The only aromatic side chain in the site described here is a phenylalanine. It sits on a strand among valines and a threonine, with one glutamate and one arginine supplying the charge nearby. A binder therefore meets a mixed surface: greasy patches, polar strand residues and two opposite charges. The target is the heme NO-binding domain-containing protein from Acidiphilium, and the sequence below may be one domain of it.

Target sequence: MIGLIPFLVDRFTTSHCGGDARQTILTACGQPPDFEFNIAQTYDDDLCRTVITAMAARTGLTVPDLYDRLGVFFLDWLAENLGSLFVGAEDTASFLMRLPIVYNSFAGTARGSGLQGAFEVVSVRPNGDHLRVTYQSQARFAGFYASFMRAVAAHFKQPIAINILAGDLDSPFCVFDVAALPVHPTPPSARQIYARDQPEVILCHGD

The phenylalanine is Phe173, the glutamate Glu120 and the arginine Arg132. The binder is a nanobody, a single antibody domain that usually reaches its target through three loops, CDR1, CDR2 and CDR3. Its residues are counted sequentially along the chain, not by an antibody numbering scheme.

Starting binder sequence: QVQLQESGGGLVQAGGSLRLSCAASGNILRFKVMGWYRQAPGKEREFVAAITLGGNTSYADSVKGRFTISRDNAKNTVYLQMNSLKPEDTAVYYCASIDFDYWGQGTQVTVSS

Co-folded model of the target and the binder:
């Protein structure tokens, strides 16, 4: 997998669990406790899932809950470090259409990877209100990307529906249907169909 | 510009077999995920099987072990081998480019008891 993913998963682990728990988690995943991830390198396809599973075991949180938190963390990191990605992205759909380019840029930086083309985004309606997002990777990280797309929708305050058309979240491929939902103007307290208002939580607190 | 055409449907007795074919009029290599869906009378369209360019497959639980999806990129064709057919497999079967939302016309499969 491209080095961006484990680099940010590691920063997420440190930020939400603290340095001691990070060292324990990395050791349990077969890494030295002082190991540093490099964005420009490639790593084993199962590494990030192994780290997330170890975090779930320590925190009592589910893997889907951790992916939701990781999705917000990733988006916040992109906003801070790759702010140009957001320039001219006026909505969720226009942002998601950029993901293959961003992914392939990091895959092209990873030496000897052959990891390009893991993502595809296609508008299936002339007005751009329906996307097909295709994920294909042996990393089997589709569950994270579902959560990340929900984080993007929350950022633009545009409710979306995400459905799986083929594959599943744990397989080497998954095809998502991503559709804009109408915003209901009448109930001002109407909830977004996705919740990105996650509380600040120390995931390894009480460990 | 791409058209998908299903064939191989028909009437078959329970326990029998059919092979569905889906021919594409364009280059099927541009479609990363091809698949089959079905719609029984009075029911919603449901997923049956999918195959990637890399040969990864996915099946609905109701057809696992009985149905096999395959892909011949040189012939621009996707196949669905259906074995041990049951009356509940009776439906119109649609070939699709799932990633581009292209659909065939459908082919009727009827399984008699």
């Amino acid at each position: 997998m491209i080095g961006l993913i484990p680099f940010l998963v590691d920063r997420f682990t440190t930020s939400h669990c603290g340095g001691d728990a990070r060292q324990t988690i990395l050791t349990a995943c077969g890494q030295p406790p002082d190991f540093e991830f490099n964005i420009a390198q490639t790593y084993d396809d199962d590494l990030c899932r192994t780290v997330i599973t170890a975090m779930a075991a320590r925190t009592g949180l589910t893997v889907p809950d951790l992916y939701d938190r990781l999705g917000v963390f990733f988006l916040d990191w992109l906003a801070e470090n790759l702010g140009s990605l957001f320039v001219g992205a006026e909505d969720t759909a226009s942002f998601l259409m950029r993901l293959p380019i961003v992914y392939n840029s990091f895959a092209g930086t990873a030496r000897g990877s052959g990891l390009q083309g893991a993502f595809e985004v296609v508008s299936v309606r002339p007005n751009g209100d329906h996307l097909r997002v295709t994920y294909q990777s042996q990393a089997r990280f589709a569950g994270f990307y579902a959560s990340f797309m929900r984080a993007v929708a929350a950022h633009f305050k545009q409710p979306i529906a995400i459905n799986i058309l083929a594959g599943d979240l744990d397989s080497p491929f998954c095809v998502f249907d991503v559709a804009a939902l109408p915003v209901h103007p009448t109930p001002p307290s109407a909830r977004q169909i996705y919740a990105r208002d996650q509380p600040e939580v120390i995931l390894c607190h009480g460990d | 510009q791409v058209q998908l055409q299903e064939s191989g449907g028909g009437l078959v007795q329970a326990g029998g077999s059919l092979r569905l074919s889906c021919a594409a009029s364009g280059n099927i290599l541009r479609f990363k995920v091809m698949g089959w869906y079905r719609q029984a009378p009075g029911k919603e369209r449901e997923f049956v099987a999918a195959i990637t360019l890399g040969g990864n497959t996915s099946y609905a639980d109701s057809v696992k072990g009985r149905f096999t999806i395959s892909r011949d990129n040189a012939k621009n064709t996707v196949y669905l081998q259906m074995n041990s057919l049951k009356p509940e497999d009776t439906a119109v079967y649609y070939c699709a480019s799932i990633d581009f939302d292209y659909w065939g016309q459908g082919t009727q499969v009827t399984v008699s008891s």

Its CDR3 is short and carries two acids, Asp99 and Asp101, on either side of Phe100. Structures and binding outcomes alike are computed by a model, not measured at the bench. The model does not place the starting design on the target with confidence, so its contacts are left open. Each variant below is compared with the working design, which changes only when a variant is predicted to bind better.

## Variant 1: Lys32 to Leu

Lys32 lies in CDR1, and its partners on the target are unresolved. The edit swaps a long, positively charged side chain for a shorter, greasy one. With Leu32 in place, target binding is predicted to be diminished, and the working design keeps Lys32. The new pose is also uncertain. Loss of the positive charge is a possible reason, but no contact confirms it.

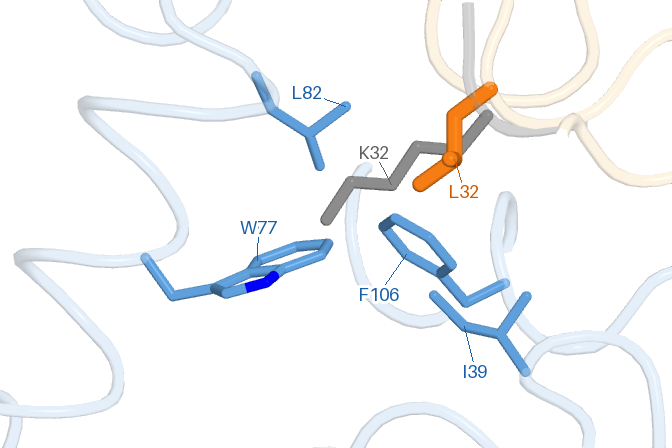
Lys32 to Leu in close-up, with the old side chain gray, the new one orange and target residues Ile39, Trp77, Leu82 and Phe106 blue. Each close-up shows one of several predicted models, with close polar atoms joined by dashes; the text counts only contacts that most of the models share.

## Variant 2: Asp99 to Glu with Asp101 to Gln

Both residues are in CDR3, and neither has a reliable contact in the working design. Glu99 keeps the negative charge on a longer side chain, while Gln101 is longer and neutral. Binding after these two edits is predicted to be worse than that of the working design, which stays as it is. The contacts remain unresolved, and the pair cannot show which edit does the harm.

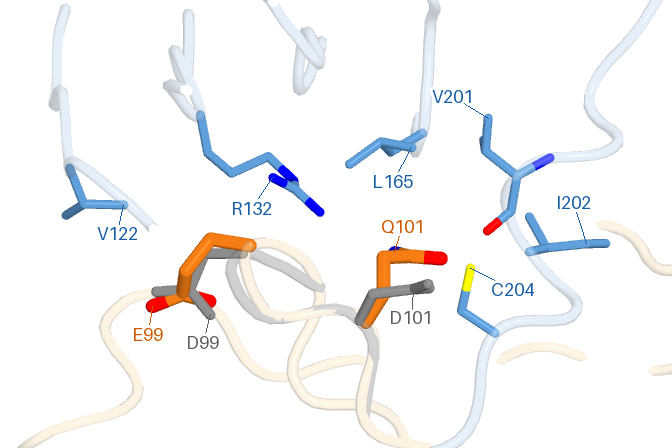
Asp99 to Glu and Asp101 to Gln, drawn with target residues Val122, Arg132, Leu165, Val201, Ile202 and Cys204.

## Variant 3: Asp99 to Tyr

Here Asp99 changes alone, again from a position whose contacts are unknown. A small acid gives way to a large aromatic ring with a hydroxyl group. Compared with the working design, Asp99 to Tyr produces looser predicted binding, so Asp99 stays. The model gives no dependable contacts for Tyr99. Its bulk may be hard to fit in so short a loop, though that is only an inference.

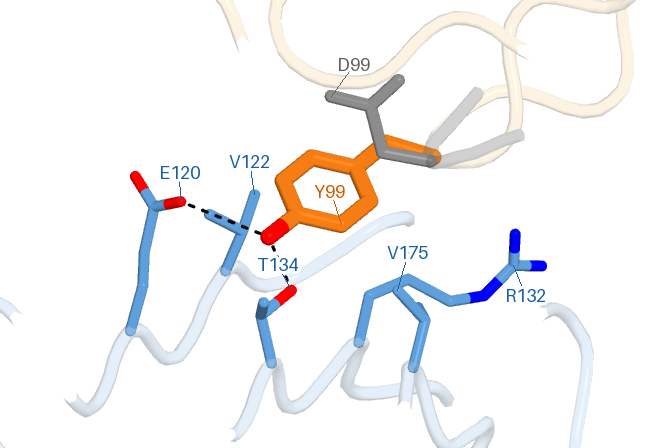
Asp99 to Tyr, drawn with target residues Glu120, Val122, Arg132, Thr134 and Val175.

## Variant 4: Asn56 to Trp with Asp101 to Lys

Asn56 is a small polar residue in CDR2, and Asp101 is the second acid of CDR3. Neither has a settled partner. One edit brings in a large aromatic side chain, and the other reverses a charge. The double variant shows reduced predicted binding to the target, and neither edit is carried forward. Reversing the charge at 101 could plausibly hurt, but the two effects are not separated and the pose does not settle the matter.

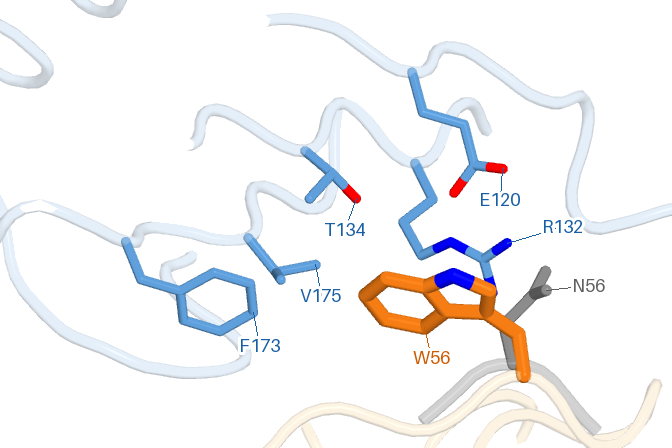
Asn56 to Trp, drawn with target residues Glu120, Arg132, Thr134, Phe173 and Val175.

## Variant 5: Ser58 to Thr with Asp99 to Gly

Ser58 is near the end of CDR2, and its contacts, like those of Asp99, are undefined. Thr58 adds a methyl group and keeps the hydroxyl. Gly99 removes the side chain altogether. Introduced into the working design, the pair produces a predicted loss in binding, so both original residues remain. With no trustworthy contacts on either side of the change, the loss cannot be assigned to one edit.

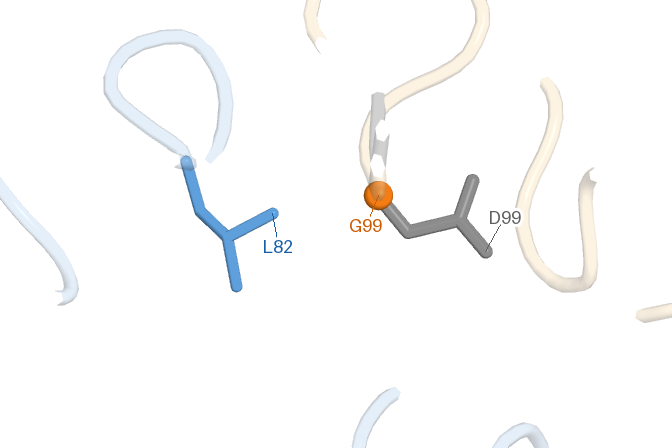
Asp99 to Gly, drawn with target residue Leu82.

## Variant 6: Thr57 to Gln with Ser58 to Gly

These neighbors in CDR2 change together, and what either touches beforehand is unclear. Gln57 is longer than threonine, while Gly58 gives up its side chain and may loosen the loop. In this double mutant, target binding is predicted to be diminished. The working design is unchanged. The new contacts are no clearer than the old, so the share owed to each edit stays open.

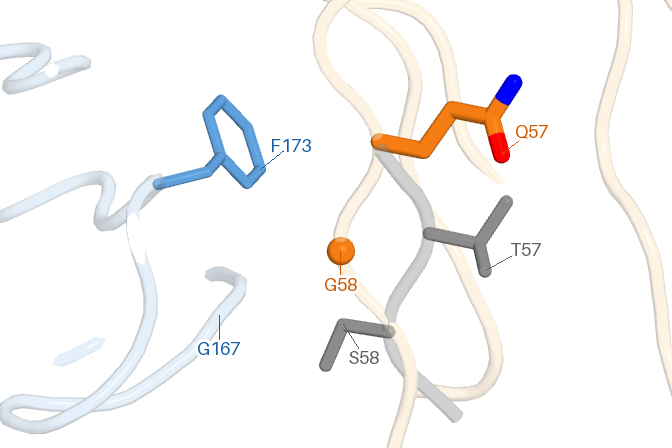
Thr57 to Gln and Ser58 to Gly, drawn with target residues Gly167 and Phe173.

## Variant 7: Ser58 to Thr

This edit tests Thr58 by itself. The hydroxyl stays and one methyl group is added, at a position whose target contacts are still unassigned. Binding after Ser58 to Thr is predicted to be worse than that of the working design, and Ser58 is retained. The added bulk is the likeliest culprit, since the polar group is preserved, but the model offers no firm contact to prove it.

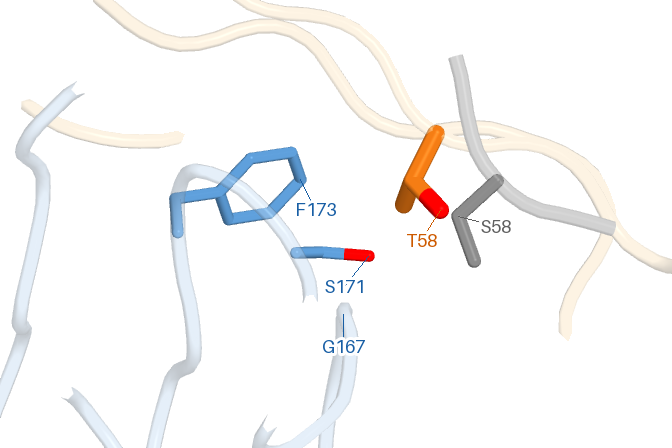
Ser58 to Thr, drawn with target residues Gly167, Ser171 and Phe173.

## Variant 8: Val33 to Leu

Val33 sits in CDR1 beside Lys32, with no contact the model can vouch for. Leucine is just as greasy but somewhat larger. Val33 to Leu, compared with the working design, produces looser predicted binding, so valine stays. Because the greasy character is unchanged, size or shape is the more likely issue, though the uncertain pose leaves this unproven.

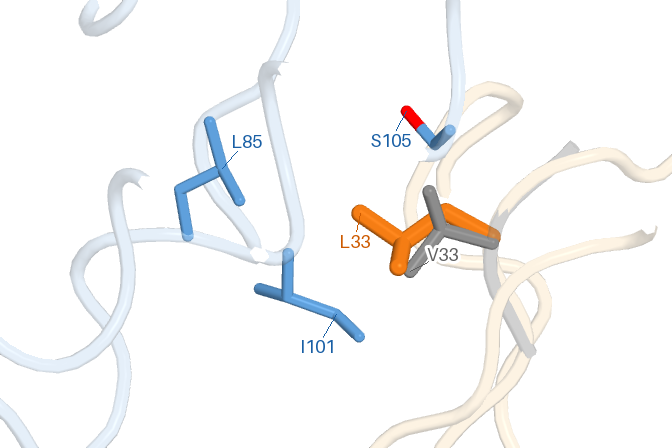
Val33 to Leu, drawn with target residues Leu85, Ile101 and Ser105.

## Variant 9: Asp101 to Ala

Asp101 now changes alone. Its partners are unresolved, and alanine removes both its charge and its polar group. The variant shows reduced predicted binding to the target, and Asp101 remains in the working design. No new contact is dependable. The result fits a useful role for the acid, without showing what that role is.

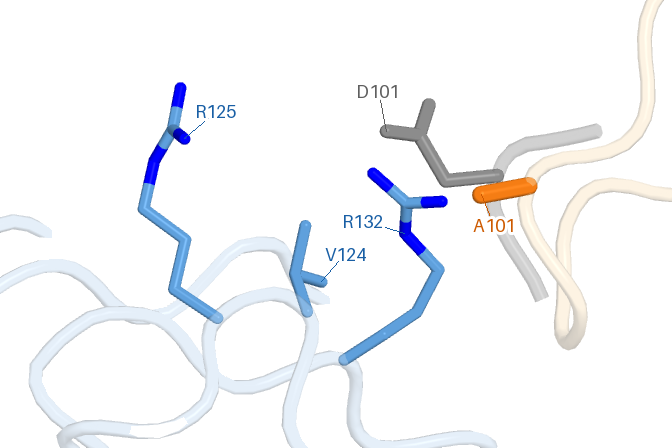
Asp101 to Ala, drawn with target residues Val124, Arg125 and Arg132.

## Variant 10: Ala50 to Asp

Ala50 is a small, greasy residue at the start of CDR2, and its surroundings on the target are not established. Aspartate brings a negative charge and more bulk. Introduced into the working design, Ala50 to Asp produces a predicted loss in binding, so the alanine is kept. A charge may be costly here if the position is buried, but the model does not resolve the contacts.

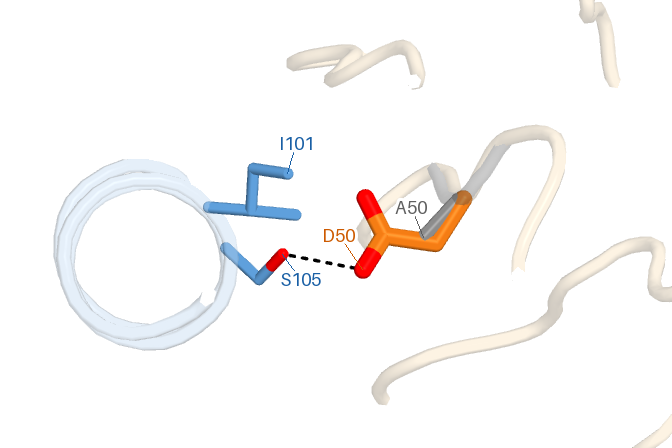
Ala50 to Asp, drawn with target residues Ile101 and Ser105.

## Variant 11: Asp101 to Glu

This edit keeps the acid at 101 and lengthens its side chain. The contacts of Asp101 are still undetermined. For the Glu101 mutant, target binding is predicted to be diminished, and the working design holds on to aspartate. Set beside the alanine variant, this suggests that charge alone is not enough and that the shorter length matters too. The contacts themselves remain uncertain.

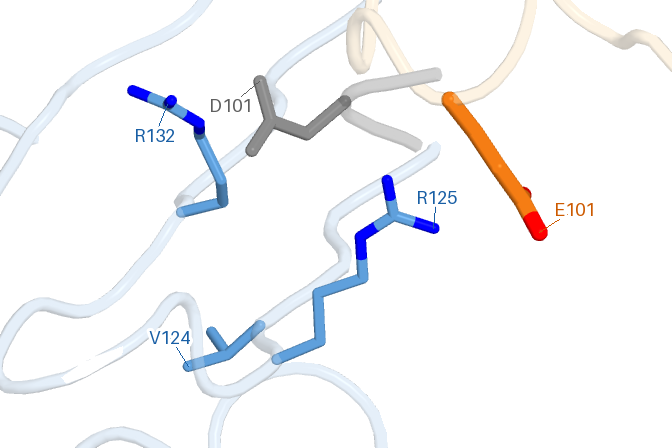
Asp101 to Glu, drawn with target residues Val124, Arg125 and Arg132.

## Variant 12: Phe100 to Arg

Phe100 is the aromatic residue between the two acids of CDR3, and what it meets on the target is unknown. Arginine replaces the ring with a long, positively charged side chain. Binding after Phe100 to Arg is predicted to be far better than that of the working design, so Arg100 is carried forward. Arg100 now rests against Val122 of the target. That contact alone hardly accounts for so large a gain; a positive charge in a region containing Glu120 may also help.

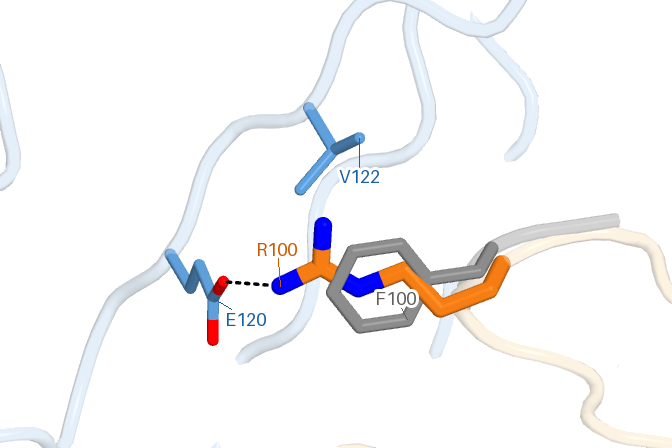
Phe100 to Arg, drawn with target residues Glu120 and Val122.

## Variant 13: Asn56 to Lys

With Arg100 in place, Asn56 in CDR2 is seen lying against Phe173 of the target. Lysine is longer and adds a positive charge. Asn56 to Lys, compared with the working design, produces looser predicted binding, and asparagine stays. The model no longer places residue 56 with confidence. A likely reason is that the longer, charged side chain suits the ground beside Phe173 less well.

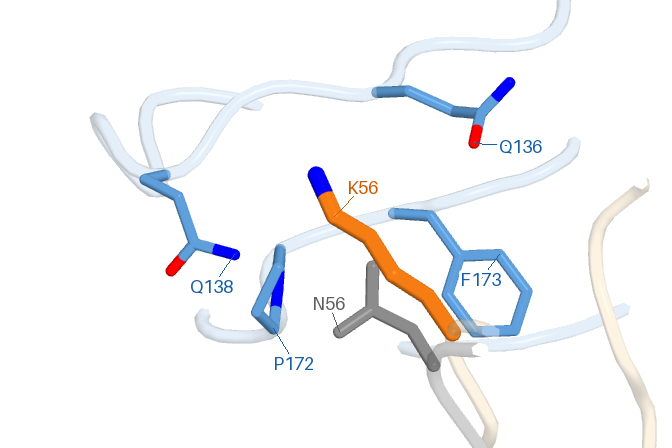
Asn56 to Lys, drawn with target residues Gln136, Gln138, Pro172 and Phe173.

## Variant 14: Leu53 to Thr

Leu53, also in CDR2, makes only slight contact with Gln136 of the target. Threonine is smaller and swaps a purely greasy side chain for one with a hydroxyl group. The variant shows improved predicted binding to the target, and Thr53 joins Arg100 in the working design. Its contact with Gln136 is as light as before, so the contacts do not explain the gain. Better polar matching with glutamine is a reasonable guess.

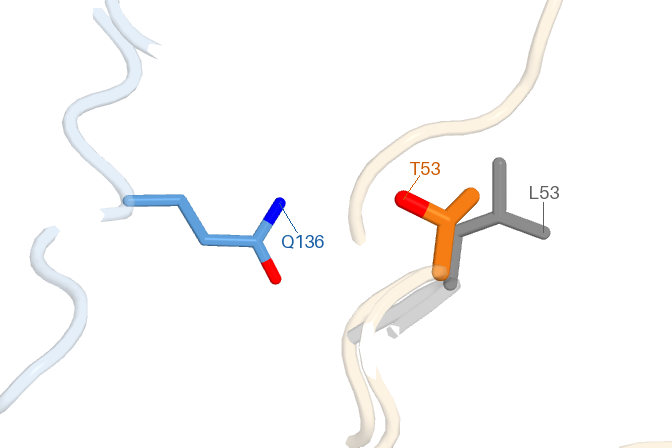
Leu53 to Thr, drawn with target residue Gln136.

## Variant 15: Thr52 to Ser with Asp99 to Ser

Thr52 in CDR2 hydrogen-bonds to Gln136 and rests on both Gln136 and Phe173. Asp99 in CDR3 only grazes Val122, Val124, Arg132, Thr134 and Val175. Both become serine, which is small, polar and neutral. Introduced into the working design, the pair produces a large predicted gain in binding, and both edits are kept.

Ser52 still lies against Phe173 but loses its contacts with Gln136. Ser99 hydrogen-bonds to Thr134 and sits against it. Elsewhere, Val33 now touches Gln136, and the backbone of Thr53 hydrogen-bonds to the same residue. Trading a charge for a neutral polar group beside Thr134 may help, but the two edits were not tested apart.

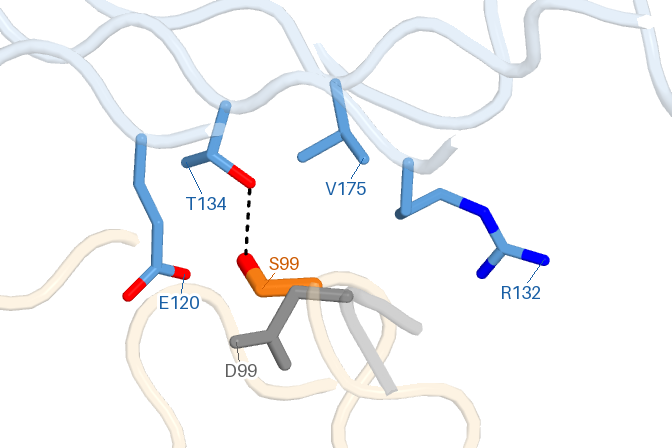
Asp99 to Ser, drawn with target residues Glu120, Arg132, Thr134 and Val175.

## The final design

The best predicted binder is the last working design, with Thr52 to Ser, Leu53 to Thr, Asp99 to Ser and Phe100 to Arg.

Final binder sequence: QVQLQESGGGLVQAGGSLRLSCAASGNILRFKVMGWYRQAPGKEREFVAAISTGGNTSYADSVKGRFTISRDNAKNTVYLQMNSLKPEDTAVYYCASISRDYWGQGTQVTVSS

It is predicted to bind far better than the starting design, and its modelled interface is confident. In CDR3, Arg100 forms a salt bridge with Glu120 and Asp101 forms one with Arg132. Ser99 bonds to Thr134, while Ile98 covers Leu165, Ala166 and Val175. In CDR2, Ala50, Ser52, Asn56 and Ser58 gather around Phe173, and Thr53 bonds to Gln136. CDR1 adds Lys32 against Glu120, and Val33 against Gln136, Phe173 and Val175. Two framework residues also take part: Arg45 rests on Pro188, and the backbone of Phe47 bonds to Ser189.

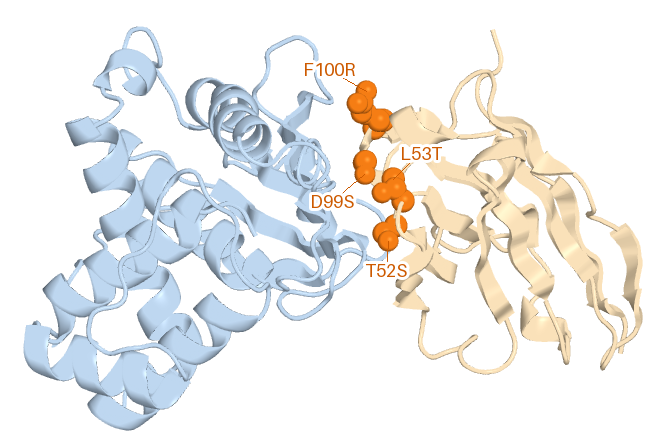
The whole final complex, with the target pale blue, the binder pale orange and the side chains that differ from the start shown as orange spheres.

## What this site asks of a binder

The predictions favor a CDR3 whose charges mirror the target's: a positive side chain at 100 for Glu120, and a short acid at 101 for Arg132. Alanine and glutamate at 101 are each predicted to weaken binding. Glutamine and lysine also appear in weaker variants, though always beside another edit.

At 99, the predictions favor serine, small and neutral, facing Thr134. Its gain is shared with Thr52 to Ser. Tyrosine alone is predicted to be worse, as are glutamate and glycine in paired variants.

Around Phe173, they favor small residues in CDR2: alanine at 50, serine at 52 and 58, and asparagine at 56. Aspartate at 50, threonine at 58 and lysine at 56 are the changes to avoid. At 53, threonine is preferred to leucine near Gln136. In CDR1, lysine at 32 and valine at 33 are better left alone than changed to leucine.

One caution applies throughout. Most of the unfavorable edits were tried before Arg100 was present, when the pose was uncertain, so their predicted effects may differ in the final design.